Questions and Answers on an Antibody Fv Modelled Against a NikR C-Terminal Domain Protein

The target is the transcription factor NikR nickel binding C-terminal domain-containing protein from an unclassified euryarchaeon.

Target sequence: MVVFSISMGSKELKDFDETWKALGYASRSDAIRNAVHKFAAQNKWTKITSESEHFLISIVYESKKKHNVHEVMHDFADVIHSSMHTHFNDTCVEQLVLRGDTGRVQEMLGHLASLKEVRVCNCIV

Starting antibody Fv, each chain numbered sequentially from its first residue: VH: EVQLVESGGGLVQPGRSLKLSCLASGSMSEFPSMKWIRQAPGKGLEWVASIGRNGRTTYYADTVKGRFTISRDNARNTLYLQMTSLRSEDTALYYCAAQPLGPIPGGIKFWGPGTVVTVSS VL: EIVLTQSPTTMAASPGEKVTLNCLASSSVHSVTWYQQKSGASPKLWIYGTSNLISGVPNRFSGSGSGTSYSLAISSMEAEDVATYYCLHTSRKGGYTFGAGTKLELK

Co-folded model of the target and the binder:
């Protein structure tokens, strides 16, 4: 087991502590280990050296961001194999099956992630 | 720091062939996309071709499609551009360029110094 | 296919002047990226995603725009800003389109 330390602002730490306690983690260390695991899993596709031609992603955003999300989708239509749009209340969900080069897919995801209040989930098929 | 070094440029006659190479420092598997970009003397930048991480997906500008072939050998850390049926319009400084891993969208961050190709009689 | 039209082609500015370089897209795009190229050097990534400065780019630079109209601005011209600036956008066919560039000179 390797031990390391991190520094955090007091407000950030307070919010984190309230959150992991509310979620029922056993300790701060347990919550951090889980968060690190999720970060690594979320970004695992960026390390793939094998041929992977298909990606499944979900994009969750407020309806007011629809134009911005759709502009990115339009500019990357070459990697979008299929899409499904679901709308409820003020929330939009795009479910995309992407097919194409990992570099182009990563570029698209980077543009989506740079949009404020747009969440991108489930990047691995 | 990543370094890219191009080679293989030179003077060639129209209709002939030339193969460019670009050697990358470090592991090329770190680059999800590599590109060739050219600049004719006194002119602007023109994208020529791109290739994905595993070499299977390629993209070409209409001006070179059918004549140029981009390829990469990750084990040798080398990017290639095979040029055939060269024309005077292909005269340019050819840059090797790489897109890094990470969150910077659309970023062609690393550029070599370029290799000169002159196509003339 | 997207065409990026940069204006002016050449611009001169005195030290301290505000500079604005324009990039007009032939149809709506989600963002543009800017490159700086000094004479005799390779291009450098300068601004990405329309408005995000690359680390090391002076804060006097800014980018803005949406739809078809984008710009790069320098709040106060400095001698080191002499360069050609290119805007860039990715295409739906997986390619890239550069504008023809704006050459910025010192007056």
């Amino acid at each position: 087991m390797v031990v390391f330390s991190i520094s955090m602002g007091s407000k950030e730490l307070k919010d984190f502590d309230e959150t992991w306690k509310a979620l029922g983690y056993a300790s701060r260390s347990d919550a951090i280990r889980n968060a690190v695991h999720k970060f690594a899993a979320q970004n695992k596709w960026t390390k793939i050296t094998s041929e992977s031609e298909h990606f499944l992603i979900s994009i969750v955003y407020e309806s007011k961001k629809k134009h911005n999300v759709h502009e990115v989708m339009h500019d990357f239509a070459d990697v979008i194999h299929s899409s499904m749009h679901t709308h409820f209340n003020d929330t939009c969900v795009e479910q995309l099956v992407l097919r194409g080069d990992t570099g182009r897919v990563q570029e698209m995801l980077g543009h989506l992630a740079s949009l404020k209040e747009v969440r991108v989930c489930n990047c691995i098929v | 720091e990543v370094q890219l070094v191009e080679s293989g440029g030179g003077l060639v006659q129209p209709g002939r062939s030339l193969k460019l190479s670009c050697l990358a420092s470090g592991s090329m598997s770190e680059f999800p996309s590599m590109k060739w970009i050219r600049q004719a003397p006194g002119k602007g930048l023109e994208w020529v071709a791109s290739i994905g991480r595993n070499g299977r997906t390629t993209y070409y500008a209409d001006t070179v499609k059918g004549r140029f072939t981009i390829s990469r050998d990750n084990a040798r850390n080398t990017l290639y551009l095979q040029m055939t049926s060269l024309r005077s319009e292909d005269t340019a400084l050819y840059y090797c360029a790489a897109q890094p891993l990470g969150p910077i969208p659309g970023g062609i961050k690393f550029w070599g110094p370029g290799t000169v190709v002159t196509v003339s009689s | 296919e997207i065409v990026l039209t940069q204006s002016p082609t050449t611009m001169a500015a005195s030290p301290g002047e505000k500079v604005t370089l324009n990039c007009l897209a032939s149809s709506s795009v989600h963002s543009v990226t800017w490159y700086q190229q000094k004479s005799g050097a390779s291009p450098k990534l300068w601004i990405y995603g329309t408005s995000n400065l690359i680390s090391g780019v002076p804060n006097r630079f800014s980018g803005s725009g949406s739809g078809t109209s984008y710009s790069l601005a320098i709040s106060s011209m400095e001698a080191e800003d002499v360069a050609t600036y290119y805007c860039l956008h990715t295409s739906r066919k997986g390619g890239y389109t550069f504008g023809a560039g704006t050459k910025l000179e010192l007056k």

Every structure and every verdict below is a computer model's opinion of the interface; nothing here was measured in a laboratory.

1. What happens when heavy-chain Gly106His + light-chain Tyr96Val are made together in the starting design? Heavy-chain Gly106, in CDR3, only grazes the target's Glu107 and His111. Light-chain Tyr96, also in CDR3, hydrogen-bonds to Glu107 and rests against it. Predicted binding is weaker, so the starting design remains the current lead. The model settles on no reliable placement for either new residue. Valine cannot form the side-chain hydrogen bond that tyrosine can, which may contribute, but the two mutations are not separated here.

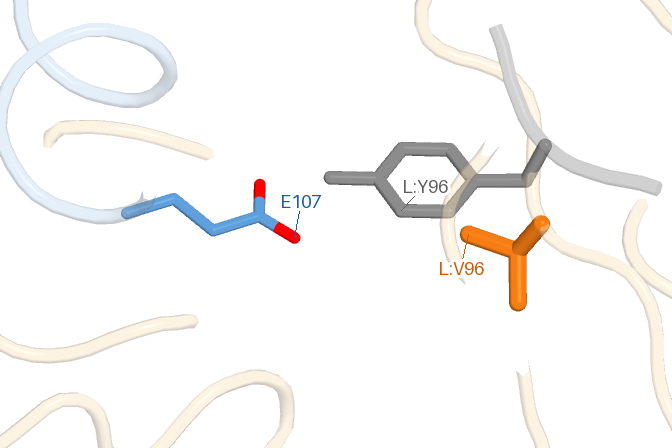
Close-up of light-chain Tyr96Val near target Glu107, with the old side chain gray, the new one orange and the target blue. Only one of the repeated predictions is pictured each time, with dashes for its possible hydrogen bonds; only those that persist from model to model count as bonds in the text.

2. Can the heavy chain take larger side chains through Gly52Leu + Pro103Val? Gly52, in CDR2, lies at the edge of the target's Asp101, and Pro103, in CDR3, lightly meets Gly110. The pair is predicted to be strongly damaging, and the lead stays as it was. Neither new side chain is placed with confidence, so there are no new contacts to read. One possible reason is that leucine puts greasy bulk beside a charged aspartate, though the mutant cannot say which mutation does the harm.

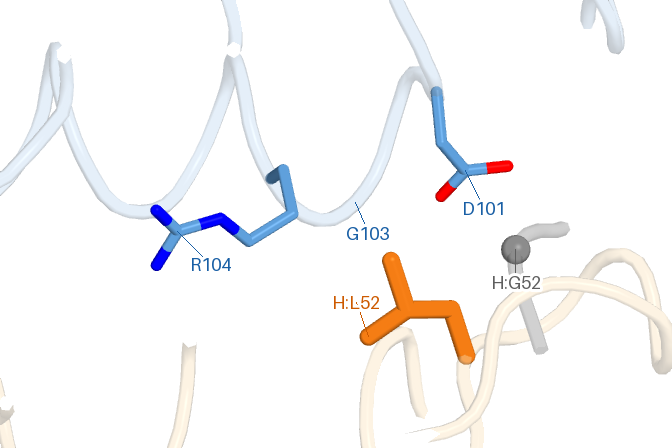
Close-up of heavy-chain Gly52Leu, with target Asp101, Gly103 and Arg104 drawn.

3. What does light-chain Ser31Pro do in CDR1? The serine makes only slight contact with the target's His111. Computed binding goes up, and this mutant becomes the current lead. Pro31 now rests against both His111 and Ser114. Nearby, heavy-chain Gln99 gains a hydrogen bond to Glu107, as does the backbone of heavy-chain Gly106, while the backbone of light-chain His30 gains one to His111. Some contacts disappear, including those of His30 with Glu71 and Val72. Proline's larger nonpolar surface probably suits this spot better than serine's small polar group.

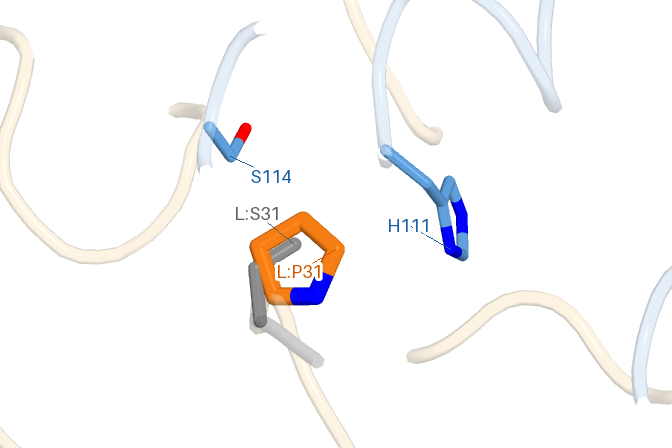
Close-up of light-chain Ser31Pro, the old binder laid onto the new pose, with target His111 and Ser114 drawn.

4. How does the lead respond to heavy-chain Gly102Gln + light-chain Thr90His? Both residues sit in CDR3 loops. Gly102 hydrogen-bonds to the target's Gln106 through its own backbone, and Thr90 hydrogen-bonds to Glu107 and lies against it. The predicted effect is strongly negative, and the mutant is dropped. Neither replacement has a dependable modelled position. Glutamine's added bulk may disturb the close backbone contact at 102, but histidine at 90 could equally be responsible.

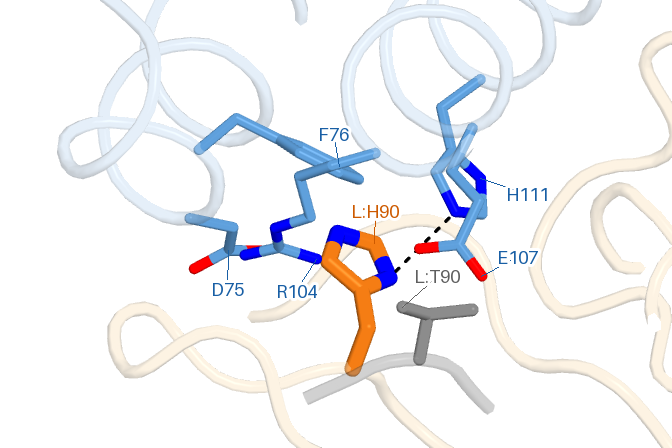
Close-up of light-chain Thr90His, with target Asp75, Phe76, Arg104, Glu107 and His111 drawn.

5. Would a polar side chain at heavy-chain position 52 do something useful, as in Gly52Gln? In the lead, this CDR2 glycine has only a marginal contact with the target's Asp101. Predicted binding is weaker, and the lead is kept. Yet Gln52 does hydrogen-bond to Asp101 and lie against it, and heavy-chain Arg53 gains contact with Thr49. In exchange, heavy-chain Pro32 loses Thr102, heavy-chain Thr57 loses Asp101, and light-chain Tyr96 loses its packing on Glu107. The likely lesson is that one new polar contact does not repay several lost ones.

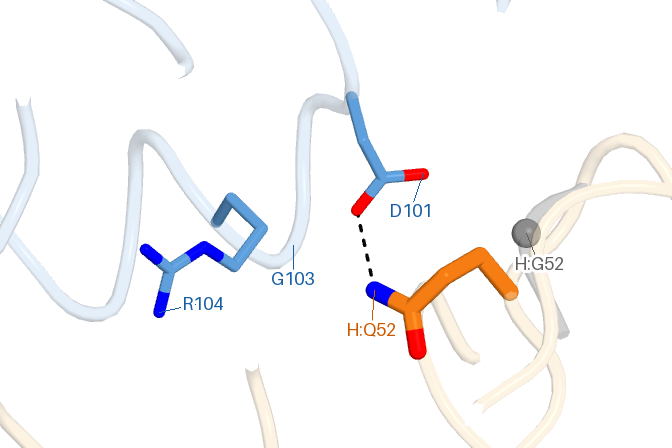
Close-up of heavy-chain Gly52Gln, with target Asp101, Gly103 and Arg104 drawn.

6. Does a positive charge help opposite an acidic residue, as in light-chain Tyr96Arg? Tyr96 hydrogen-bonds to the target's Glu107 and rests on it. The answer is a large predicted loss, and Tyr96 stays. The model offers no trustworthy position for the arginine, so the contacts do not explain the result. Opposite charge alone, it seems, is not enough to replace tyrosine here.

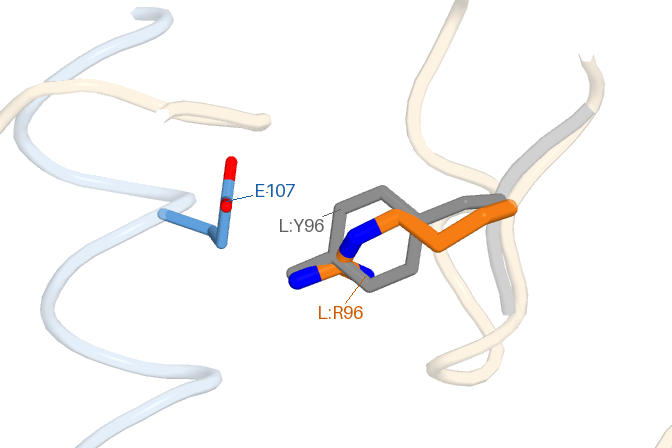
Close-up of light-chain Tyr96Arg, the variant laid onto the earlier design's pose, with target Glu107 drawn.

7. What if the aromatic ring at heavy-chain position 59 gives way to a charged chain, Tyr59Lys? This CDR2 tyrosine lies against the target's Arg104. Computed binding goes down sharply, and the lead does not change. Lys59 is not modelled with any certainty. A plausible reason is that lysine sets a second positive charge near Arg104, where tyrosine offers a neutral ring.

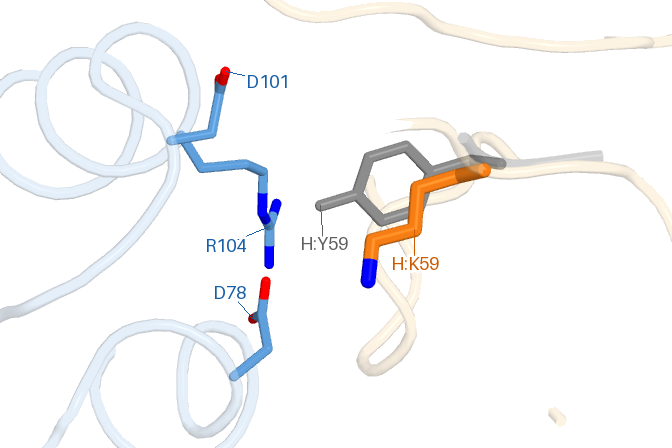
Close-up of heavy-chain Tyr59Lys, with target Asp78, Asp101 and Arg104 drawn.

8. Can light-chain CDR3 hold two large aromatic residues side by side, with Thr90Trp + Ser91Tyr? Thr90 hydrogen-bonds to the target's Glu107 and touches its side chain, while Ser91 hydrogen-bonds to Arg104 through its own backbone. Together the mutations are predicted to be severely damaging, and neither is carried forward. The model finds no convincing arrangement for the new pair. Crowding from two bulky neighbors is a reasonable suspicion, but the mutant does not show which one matters more.

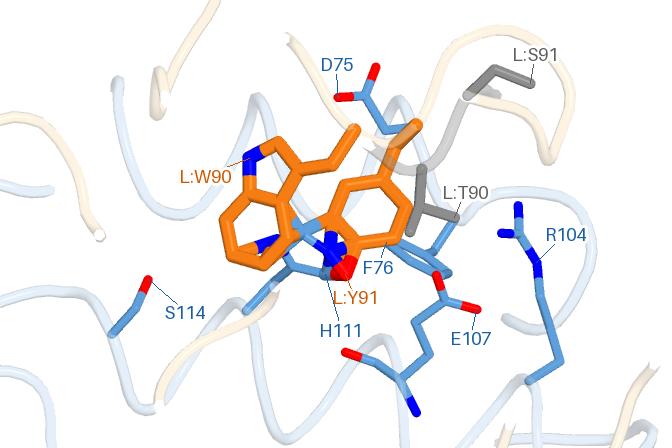
Close-up of light-chain Thr90Trp + Ser91Tyr, with target Asp75, Phe76, Arg104, Glu107, His111 and Ser114 drawn.

9. Does heavy-chain Ser29Leu matter, given that this CDR1 serine has no lasting contact with the target? The mutation is predicted to be tolerated, with binding about the same, and the lead is retained. Leu29 finds no lasting contact either. A residue that touches nothing before or after the change would be expected to have little direct influence.

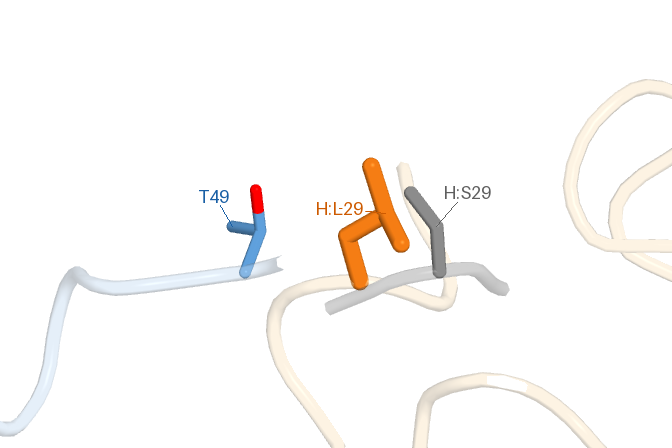
Close-up of heavy-chain Ser29Leu, with target Thr49 drawn.

10. What is the effect of heavy-chain Pro32Thr, also in CDR1? The proline rests against the target's Thr102. Predicted binding is weaker, and proline is kept. Thr32 leans on Gln106 instead. Two neighboring hydrogen bonds vanish: the one from Gln99 to Glu107, and the one from the backbone of Pro100 to Gln106. Those losses probably outweigh the relocated contact.

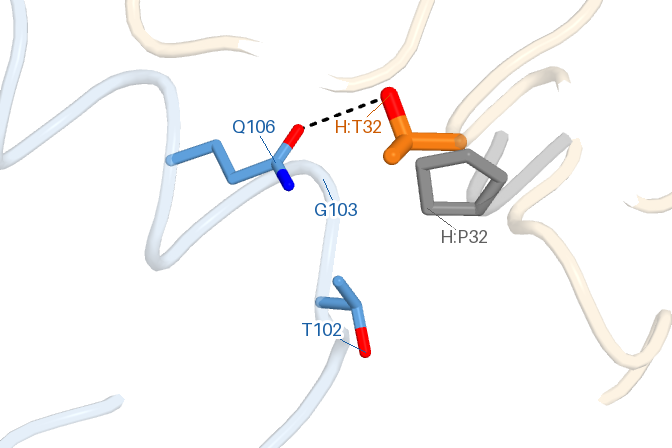
Close-up of heavy-chain Pro32Thr, with target Thr102, Gly103 and Gln106 drawn.

11. If lysine is one alternative at heavy-chain position 59, how does a smaller ring fare in Tyr59His? The tyrosine still lies against the target's Arg104 in the lead. The mutation is predicted to be damaging, though less so than lysine, and the lead stands. His59 keeps only a faint contact with Arg104, and light-chain Thr90 no longer rests on Glu107. The smaller ring likely covers less of the arginine.

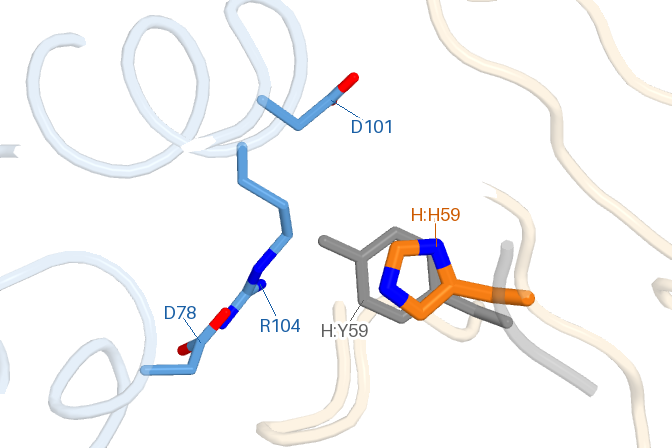
Close-up of heavy-chain Tyr59His, with target Asp78, Asp101 and Arg104 drawn.

12. Can another ring with polar atoms stand in for tyrosine in light-chain Tyr96His? The tyrosine both hydrogen-bonds to the target's Glu107 and packs against it. Computed binding falls steeply, and the mutant is set aside. His96 has no reliable modelled position. Histidine is smaller and may not reach as tyrosine does, but without a settled pose that remains a guess.

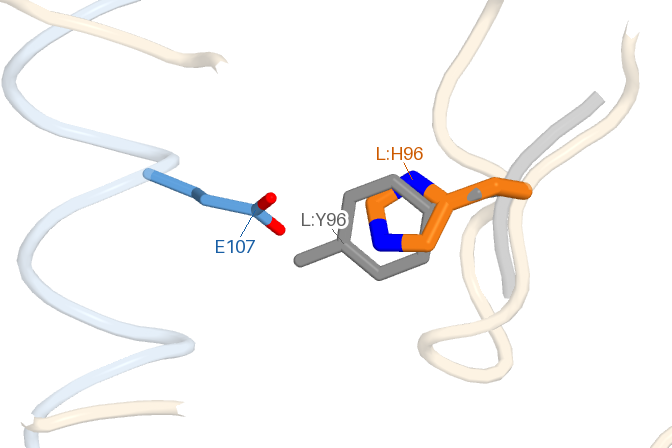
Close-up of light-chain Tyr96His, with target Glu107 drawn.

13. What happens when heavy-chain Ser29Leu returns alongside Leu101Ser? Ser29 has no lasting target contact, and Leu101, in CDR3, has only a slight one with Gln106. The pair is predicted to be advantageous, and this mutant becomes the current lead. Leu29 now brushes Thr49, and Ser101 rests against Thr46. Heavy-chain Pro32 gains Gln106, while the side chain of Gln99 trades its hydrogen bond to Glu107 for one to the backbone of Gly103. Since Ser29Leu alone changes little, the gain probably depends on Leu101Ser, perhaps because a small polar residue suits Thr46. Leu101Ser is not tested alone, so a joint effect remains possible.

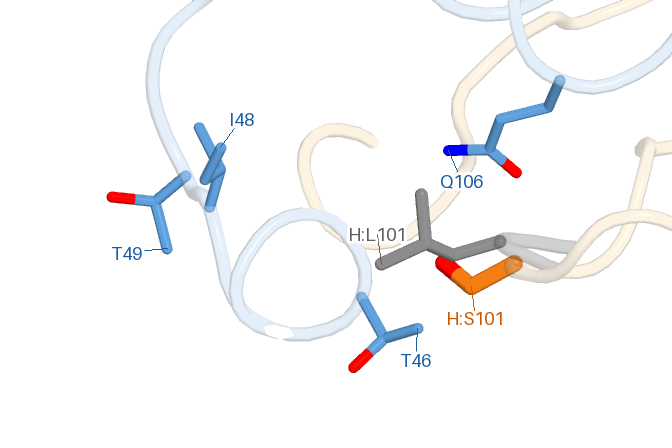
Close-up of heavy-chain Leu101Ser, with target Thr46, Ile48, Thr49 and Gln106 drawn.

14. Is there room for a negative charge in heavy-chain CDR1, through Ser33Asp? The serine just meets the target's Gly103. The predicted effect is negative, and Ser33 remains in the lead. Asp33 makes the same slight contact, but Gln99 loses its contacts with Gly103 and returns to Glu107, and Pro32 loses Gln106. The aspartate appears to add a charge without gaining an oppositely charged partner.

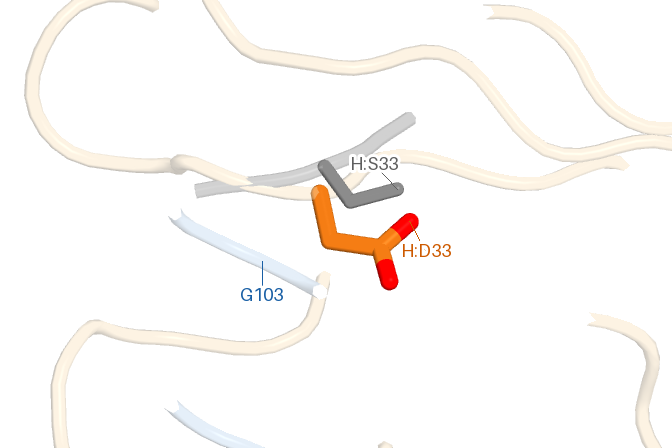
Close-up of heavy-chain Ser33Asp, with target Gly103 drawn.

15. How does a single tyrosine behave at light-chain position 90, in Thr90Tyr? In the lead, the threonine hydrogen-bonds to the target's Glu107. Predicted binding is stronger, and the mutant takes over as the current lead. Tyr90 spreads across Phe76, Glu107 and His111 and hydrogen-bonds to Arg104. Light-chain Arg92 also gains a backbone hydrogen bond to Arg104, although heavy-chain Tyr59 loses its contact with that residue. A large aromatic side chain that also carries a polar group seems well matched to this mixed surface.

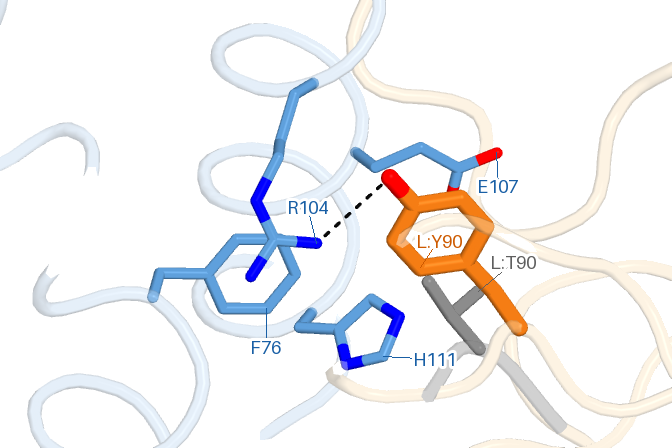
Close-up of light-chain Thr90Tyr, with target Phe76, Arg104, Glu107 and His111 drawn.

16. Can one positive residue replace another in light-chain Arg92Lys? Arg92, in CDR3, forms a salt bridge with the target's Asp75, lies against it, and hydrogen-bonds to Arg104 through its backbone. The swap is predicted to be neutral, and arginine stays in the lead. Lys92 keeps the packing and the backbone bond but loses the salt bridge. Elsewhere, heavy-chain Arg56 gains a salt bridge with Glu51, which may help offset the loss.

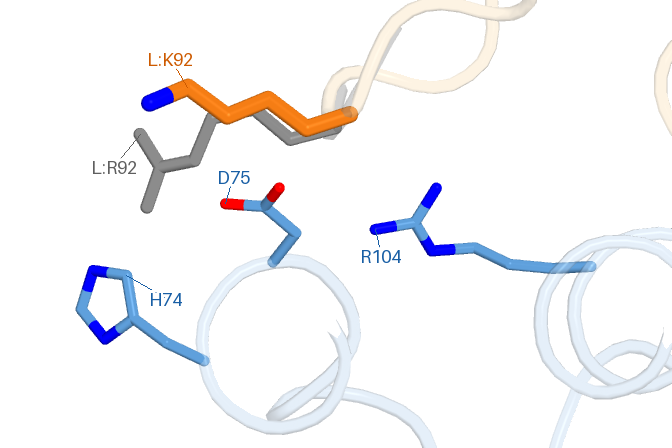
Close-up of light-chain Arg92Lys, with target His74, Asp75 and Arg104 drawn.

The overall best design carries heavy-chain Ser29Leu + Leu101Ser and light-chain Ser31Pro + Thr90Tyr. Its predicted binding is much stronger than the starting design's, and the model is moderately confident in its interface.

Final sequence: VH: EVQLVESGGGLVQPGRSLKLSCLASGSMLEFPSMKWIRQAPGKGLEWVASIGRNGRTTYYADTVKGRFTISRDNARNTLYLQMTSLRSEDTALYYCAAQPSGPIPGGIKFWGPGTVVTVSS VL: EIVLTQSPTTMAASPGEKVTLNCLASSSVHPVTWYQQKSGASPKLWIYGTSNLISGVPNRFSGSGSGTSYSLAISSMEAEDVATYYCLHYSRKGGYTFGAGTKLELK

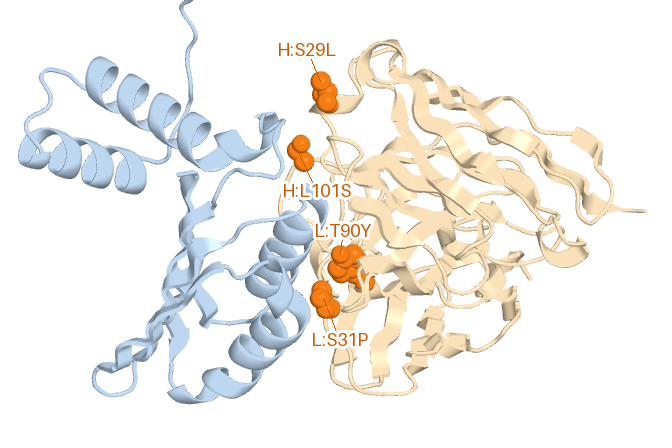
The whole final complex, target pale blue and binder pale orange, with side chains that differ from the start as orange spheres.

What, then, does this target want from a binder? The predictions favor light-chain tyrosines at 90 and 96, around Glu107, Arg104, Phe76 and His111. At 96, arginine and histidine each fare much worse alone, and valine fares worse alongside another mutation. At 90, tyrosine is favored, while histidine and tryptophan appear only in failing pairs. Light-chain position 31 favors a compact nonpolar proline against His111 and Ser114, and position 92 favors a positive charge near Asp75, with lysine about as good as arginine.

On the heavy chain, the predictions favor proline at 32 and an uncharged small residue at 33. Serine at 101 looks helpful near Thr46, though it is tested only with Ser29Leu. Tyrosine at 59 is favored over lysine or histidine, even though its contact with Arg104 is missing from the final model, so contacts alone do not settle its role. Glycine at 52 is best left alone: glutamine is worse even with a new bond to Asp101, and leucine fails in a pair. Changes at Gly102, Pro103 and Gly106 also appear only in losing pairs, which advises caution rather than proving a rule. Above all, the predictions warn against judging a mutation by one new contact while ignoring what its neighbors lose.